Engineer: The target is a bacterial cupin.

Target sequence: MNNETIIKDPSSSDTGWEFLDGSTRSAVNLRTSFVGIGTYRPGWRWSEHVGKQTGKPSENHIGYILSGSFIVKSANGEESVVGPSEAFELAPGHDAWVNGDQPCVALDFGCNEKHEL

Starting antibody Fv, numbered sequentially along each chain: VH: QVQLVQSGAEVKKPGASVKVSCKASGYTFTEPFMHWVRQAPGQGLEWMGYINLLKDNTKYAQNFQDRVTMTRDTSISTAYMELSRLRSDDTAVYYCARTFPFSDLQIMAYWGQGTTVTVSS VL: DIVMSQSPSSLSASVGDRVTITCKSSQSVYNNFARGNPLAWYQQKPGKSPKLLIYWASNRASGVPDRFSGSGSGTDFTLTISSLQPEDFATYYCQQQQRPFTFGQGTKLEIK

A model of the two together, with the target as the first chain:
């Protein structure tokens, strides 16, 4: 039986990415789950900074806004604002970008899963 | 076609500093990351850090954090790596490398020819 | 600290042989944001700078012959050369492409 409590700080992780615009995201893996934290600058946009890199549409995302806000656009074109202290779940095919001129700081998380083989 | 041309070989004494330059030609505005990687004689590759050439942000490998400075001069498409307080085990070939076009994934697609730095008494 | 371990450290092979080089990471390199494995393979000949072969685990870089292929995910990755050519005798490095951008120690591929 594994009783060990796992404590990690995703914001001080040495693993992570800097996007072309200087926005960042880093993440930690816990036992069953991951937790990411990102600081997204004004002008950051999923389709530009991730989708263009992978050539793939966005996937389901679950997160929580710590500060700032996102505008999210569903695959059907509907736009919503997600602000501080709000949790969100975005369906596949969404786009998202920082709302306004302040950075957005957000957590993202989910289950650790095996990836494409 | 991107080409990276580095400054020439250097011989230094322990305690000195070295500044290596890396000039890009065929530069495109959308490829901001420049990495620096070194290779000691007979050894493997060791990542030293990168600079975001557009934002002037840097990230250094932990074991170089206190001794390395990466800078750029965008007017002449040139990046620089300065390593201070040199030791004999800093003897290596130093490479600059740029990311693959349009990639935030920081793939080291284009490499300079390398700059040999020899540190000896 | 992600450590990248290559196997074997060296090997000898003949032209025409199928060669497999493995790279194992001390923890998963999977990027759950971009949904892929940022894992690269490089070829380096003596006195030359490294040359990118494979990126994102399985994508061949432009101009790289079809005999080179990459596969794997998470912690276990493989570079395969399906039929060795004389110009393929070199040292091969894997590299995970998240900070700290760690390289494997290298695999030297020799003739004979």
């Amino acid at each position: 039986m594994n009783n060990e409590t796992i404590i990690k700080d995703p914001s001080s992780s040495d693993t992570g990415w800097e996007f072309l615009d200087g926005s960042t995201r880093s993440a930690v893996n816990l036992r069953t789950s991951f937790v990411g934290i990102g600081t997204y600058r004004p002008g950051w946009r999923w389709s530009e900074h991730v989708g263009k890199q992978t050539g793939k549409p966005s996937e389901n995302h679950i997160g929580y806004i710590l500060s700032g806000s996102f505008i999210v656009k569903s695959a059907n074109g509907e736009e919503s604002v997600v602000g501080p202290s709000e949790a969100f779940e975005l369906a596949p095919g969404h786009d998202a970008w920082v709302n306004g001129d302040q950075p957005c700081v957000a957590l993202d998380f989910g289950c650790n899963e095996k990836h494409e083989l | 076609q991107v080409q990276l041309v580095q400054s020439g070989a250097e011989v230094k004494k322990p305690g000195a500093s070295v500044k290596v330059s890396c000039k890009a030609s065929g530069y495109t505005f959308t490829e901001p990351f420049m990495h620096w990687v070194r290779q000691a004689p007979g050894q493997g590759l060791e990542w030293m850090g990168y600079i975001n050439l557009l934002k002037d942000n840097t990230k250094y490998a932990q074991n170089f954090q206190d001794r390395v400075t990466m800078t750029r001069d965008t007017s002449i498409s040139t990046a620089y790596m300065e390593l201070s307080r040199l030791r004999s085990d800093d003897t290596a070939v130093y490479y600059c490398a740029r990311t693959f076009p349009f990639s935030d994934l920081q793939i080291m697609a284009y490499w300079g020819q390398g700059t040999t730095v020899t540190v000896s008494s | 600290d992600i450590v990248m371990s290559q196997s074997p450290s060296s090997l000898s092979a003949s032209v025409g042989d199928r060669v497999t080089i493995t790279c194992k990471s001390s923890q998963s390199v999977y990027n759950n944001f971009a949904r892929g494995n940022p894992l690269a393979w490089y070829q380096q000949k003596p006195g030359k700078s490294p040359k990118l072969l494979i990126y994102w685990a399985s994508n061949r870089a432009s101009g790289v012959p079809d005999r080179f292929s990459g596969s794997g995910s998470g912690t276990d990755f493989t570079l395969t050369i399906s039929s060795l050519q004389p110009e393929d005798f070199a040292t091969y490095y894997c590299q995970q492409q998240q900070r700290p951008f760690t390289f494997g120690q290298g695999t030297k591929l020799e003739i004979k």

Analyst: All structures and binding effects here are computed and would need confirming by experiment.

Engineer: Rank heavy-chain H:Tyr50Arg plus light-chain L:Ser28Gly, L:Asn31Leu and L:Asn32Asp against the start. Which binds more strongly?

Analyst: The start is predicted to, so it remains the running best. Its H:Tyr50 hydrogen-bonds to Glu18 (target residues carry no prefix), L:Asn31 rests against Trp17, and L:Asn32 bonds to Arg25 and touches Phe34. L:Ser28 has no steady contact. The variant cannot be placed reliably, so disruption of these interactions is only an inference.

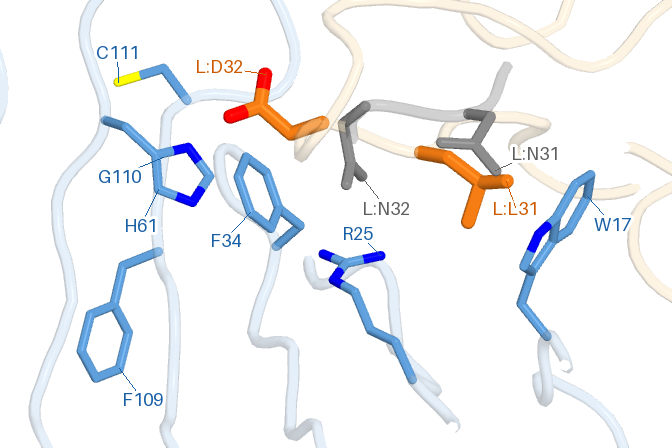
L:Asn32Asp and L:Asn31Leu near Trp17, Arg25 and Phe34, with old side chains gray, new ones orange and target residues blue. Only one of the repeated predictions is pictured each time, with dashes for its possible hydrogen bonds; the text counts only contacts that most of the models share.

Engineer: Would H:Pro32Ser with H:Ser103Leu hurt binding?

Analyst: No, it is predicted to help greatly, and this becomes the running best. H:Leu103 lies against Lys52 and Gln53, whereas serine only grazed the target. H:Ser32 eases off Leu20, while H:Asn52 gains a bond to that residue's backbone and H:Leu54 packs against it. Removing proline may let the loops settle, though neither mutation is tested alone.

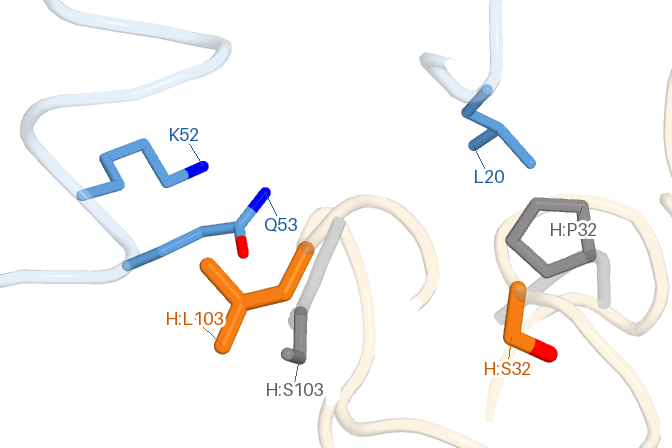
H:Ser103Leu and H:Pro32Ser with Leu20, Lys52 and Gln53.

Engineer: Assess whether H:Lys55Val with L:Arg99Leu damages binding.

Analyst: It doesn't; predicted binding is stable, and the running best stays. Valine removes a positive charge near Arg41 but loosens contact with Asp21 and Gly22, and L:Leu99 gives up arginine's contact with Thr15. Relieved repulsion and lost packing may cancel.

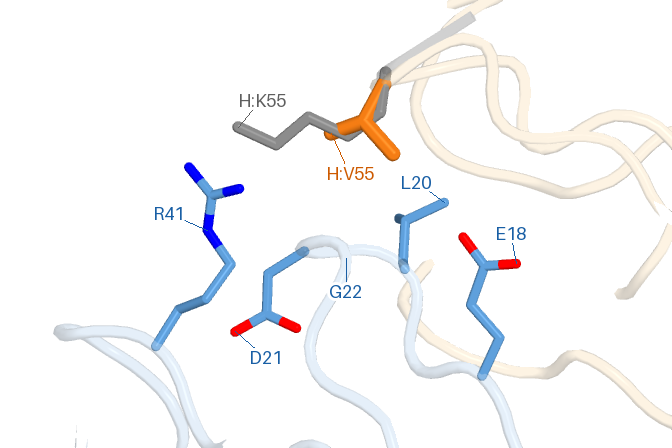
H:Lys55Val with Asp21, Gly22 and Arg41.

Engineer: What's the binding outcome of H:Lys55Asn with L:Phe33Trp?

Analyst: A predicted reduction, so both are dropped. L:Phe33 occupies a largely aromatic pocket. Tryptophan keeps part of it but loses Trp17, Tyr40, Asp108 and a backbone bond to His61, perhaps because it is too bulky. H:Asn55 only brushes the residues lysine leaned on.

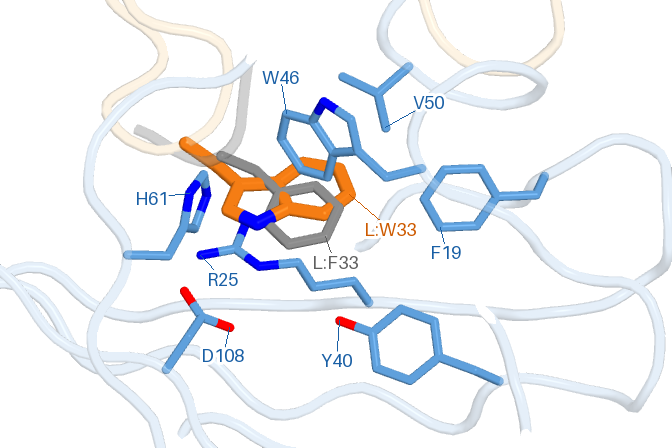
L:Phe33Trp with Phe19, Arg25, Tyr40 and His61.

Engineer: Rank H:Lys55Val, H:Leu103Ser, H:Leu105Ser and L:Arg99Gln together against the running best.

Analyst: The variant appears stronger in the predictions and becomes the running best. H:Leu105 simply rested on Glu18, whereas serine hydrogen-bonds to that strand residue's backbone through both its own backbone and its hydroxyl. L:Gln99 trades Thr15 contact for backbone pairing with Gly16. These bonds, with the charge removed near Arg41, plausibly outweigh the packing lost at H:103, but no single mutation can be credited.

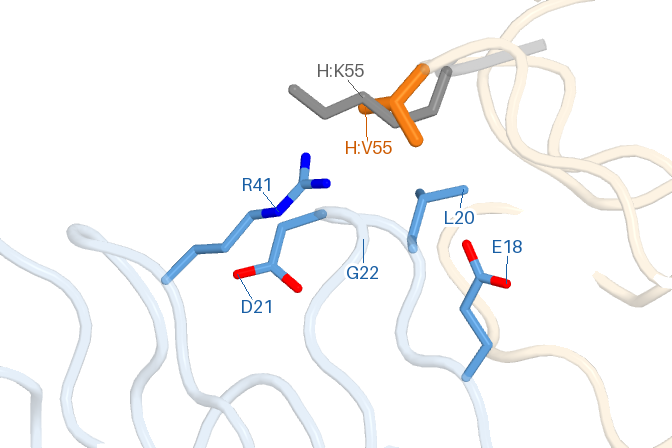
H:Lys55Val with Glu18, Leu20, Asp21, Gly22 and Arg41.

Engineer: Would H:Phe33Asn, H:Val55Leu, H:Asn57Asp and L:Asn31Phe hurt how the binder sticks?

Analyst: Yes, they're predicted to hurt, and none is kept. H:Phe33 covers Glu18, Phe19 and Leu20, while asparagine hardly reaches Leu20. H:Asp57 loses the hydrogen bond to Glu18, as does H:Asn52. New contacts from H:Leu55 to Asp21 and L:Phe31 to Trp17 apparently cannot compensate.

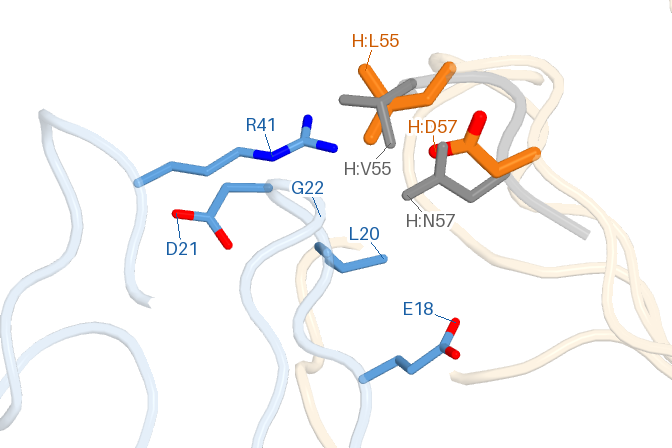
H:Val55Leu and H:Asn57Asp with Glu18, Asp21 and Arg41.

Engineer: Assess whether H:Tyr50Asp with L:Phe33His damages binding.

Analyst: It does; modelled binding suffers, and the running best stands. Aspartate replaces tyrosine's hydrogen bond to Glu18 with a like charge that probably repels it. The more polar histidine retains Arg25 and Trp44 but loses the rest of phenylalanine's pocket.

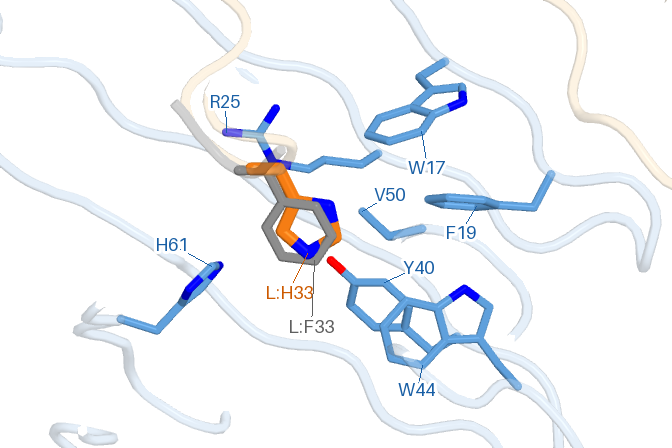
L:Phe33His with Trp17, Arg25, Tyr40 and Trp44.

Engineer: What's the outcome of H:Asn57Ser with H:Gln106Gly?

Analyst: No meaningful shift in predicted binding, so neither is carried forward. Serine still hydrogen-bonds to Glu18, which may be what matters there. Glycine loses glutamine's contact with Trp17 at no apparent net cost.

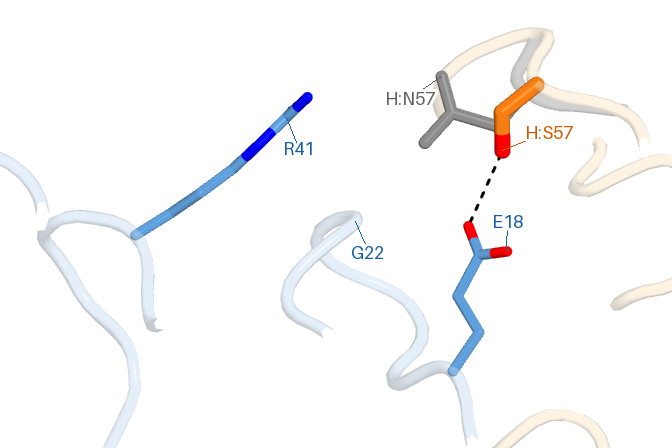
H:Asn57Ser with Glu18, Gly22 and Arg41.

Engineer: Which binds more strongly, H:Ser32Gly with L:Phe33Leu or the running best?

Analyst: Neither; they are computed to be about equivalent, and the running best stays. H:32 skims Leu20 either way. Leucine reaches less of the pocket but keeps Trp17, Arg25, Val50 and His61, suggesting that a hydrophobic side chain can serve without a ring.

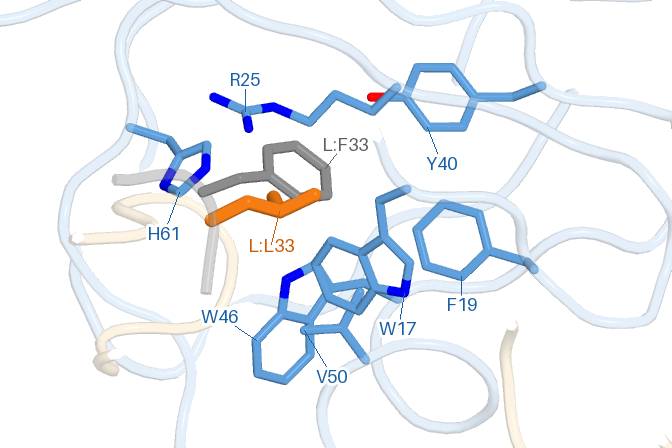
L:Phe33Leu with Trp17, Arg25, Val50 and His61.

Engineer: Would H:Asn57Trp with H:Gln106Val hurt?

Analyst: Yes, binding is predicted to fall sharply, so both are dropped. Tryptophan sits against Gly22 and abandons the Glu18 bond, while valine leaves Trp17. H:Ser105 also loses its hold on Glu18. Since the earlier serine and glycine pair was tolerated, bulk or branching may be disturbing the fit around Glu18.

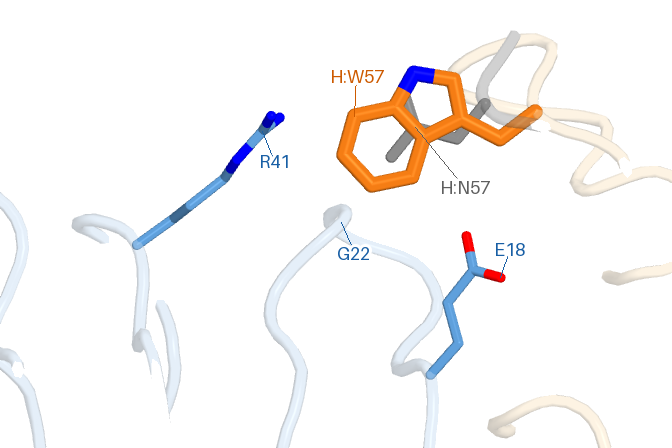
H:Asn57Trp with Glu18, Gly22 and Arg41.

Engineer: Assess whether H:Thr30Glu, H:Asn57Glu, H:Ser103Asn and L:Gln27Tyr damage binding.

Analyst: They do; expected binding suffers, and none is kept. H:Glu57 forms a salt bridge with Arg41 but puts negative charge beside Glu18, its former bonding partner. H:Ser105 loses its backbone pairing too. Those costs probably exceed the benefit of H:Asn103 settling against Gln53. H:30 and L:27 make only glancing contact before and after.

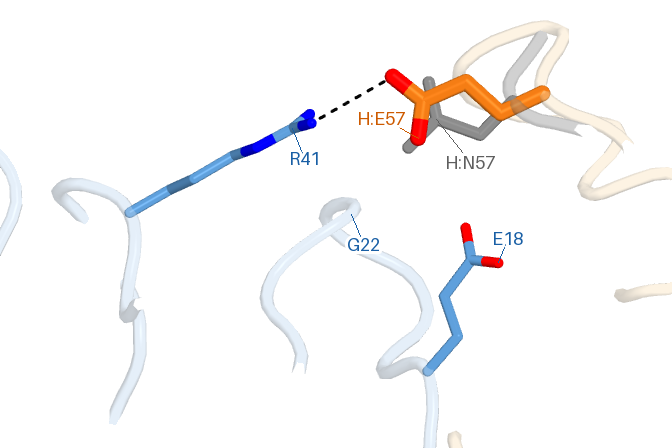
H:Asn57Glu with Glu18, Gly22 and Arg41.

Engineer: What's the binding outcome of L:Pro38Phe with L:Gln99Arg?

Analyst: A predicted improvement, making this the running best. Proline had no steady contact, whereas phenylalanine packs against Trp17. The restored arginine exchanges backbone pairing with Gly16 for contact with acidic Asp14. Aromatic packing and complementary charge could both contribute, and this step doesn't separate them.

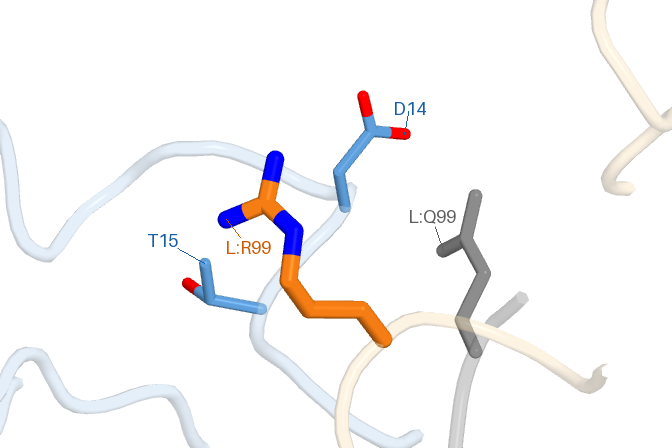
L:Gln99Arg with Asp14 and Thr15, the old binder overlaid on the new pose.

Engineer: Rank H:Asn57Ser, L:Ala34Arg, L:Arg35Gly and L:Arg99Leu together against the running best.

Analyst: The running best is predicted to bind more strongly, and stays. L:Gly35 loses the salt bridge to Glu59 and the bond to Asn60's backbone. L:Arg34 meets Val50 and Thr54 instead of Trp17, L:Leu99 moves from Asp14 to Gly16, and the binder shifts. H:Ser57 keeps the Glu18 bond and was tolerated earlier, so the light-chain mutations are the likelier cause.

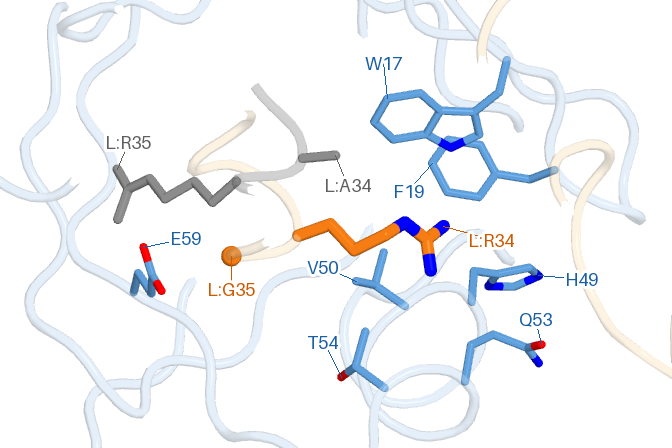
L:Ala34Arg and L:Arg35Gly with Trp17, Val50, Thr54 and Glu59.

Engineer: Would H:Asp104Val with H:Ser105Arg hurt?

Analyst: Yes, it's predicted to hurt badly, and neither is kept. Valine preserves aspartate's contacts with Trp17, Phe19 and Gln53. Arginine keeps the backbone pairing with Glu18 and bonds to Gly16's backbone, but lacks serine's hydroxyl bond and close fit to Glu18. These modest differences don't fully explain so large a drop.

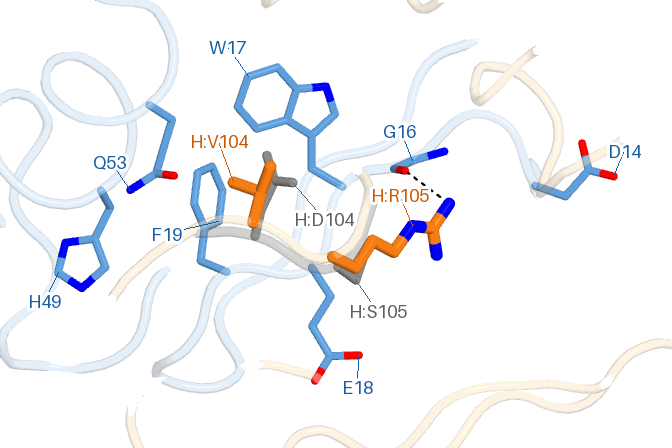
H:Asp104Val and H:Ser105Arg with Gly16, Trp17, Glu18, Phe19 and Gln53.

Engineer: Assess whether H:Ser105Glu with L:Pro100Ala damages binding.

Analyst: It does; computed binding suffers severely, so the running best stands. Glutamate loses all of serine's interactions with Glu18, plausibly because it is longer and shares that residue's charge. Alanine also loses proline's contact with Asp14.

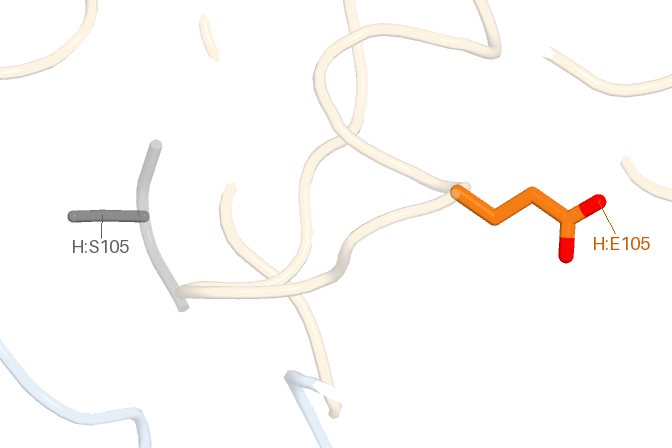
H:Ser105Glu, the old binder overlaid on the new pose, with no target residue near enough to draw.

Engineer: Which design is best overall?

Analyst: The one from step twelve, predicted to bind far better than the start, with a confidently modelled interface. It carries H:Pro32Ser, H:Lys55Val, H:Leu105Ser and L:Pro38Phe, while H:103 and L:99 are back to their starting residues.

Final sequence: VH: QVQLVQSGAEVKKPGASVKVSCKASGYTFTESFMHWVRQAPGQGLEWMGYINLLVDNTKYAQNFQDRVTMTRDTSISTAYMELSRLRSDDTAVYYCARTFPFSDSQIMAYWGQGTTVTVSS VL: DIVMSQSPSSLSASVGDRVTITCKSSQSVYNNFARGNFLAWYQQKPGKSPKLLIYWASNRASGVPDRFSGSGSGTDFTLTISSLQPEDFATYYCQQQQRPFTFGQGTKLEIK

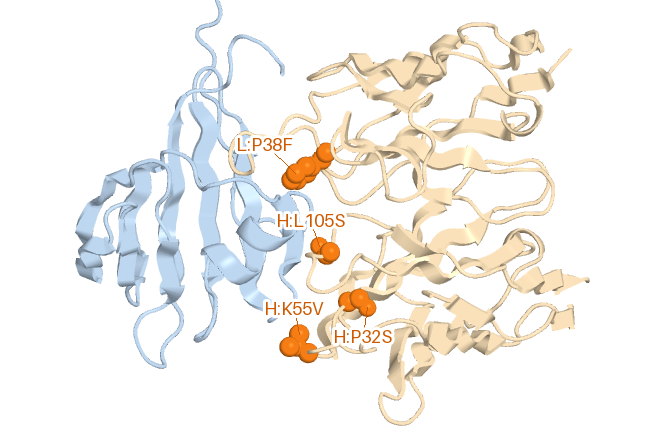
The final complex, with the target pale blue, the binder pale orange and side chains differing from the start as orange spheres.

Engineer: What does this target want from a binder?

Analyst: The predictions favor surrounding Glu18 with neutral hydrogen-bond donors: H:Tyr50, H:Asn52, asparagine or serine at H:57, and a small H:Ser105 paired with its backbone. They favor hydrophobic cover along the same stretch, with H:Phe33 over Phe19 and Leu20, H:Leu54 on Leu20, and L:Ala34 and L:Phe38 against Trp17. Phenylalanine or leucine suits the pocket at L:33, and L:Arg35 supplies positive charge for Glu59.

They disfavor acids at H:50, H:57 and H:105, large side chains at H:57 and H:105, and tryptophan or histidine at L:33. Every step combines mutations, so each preference remains an inference.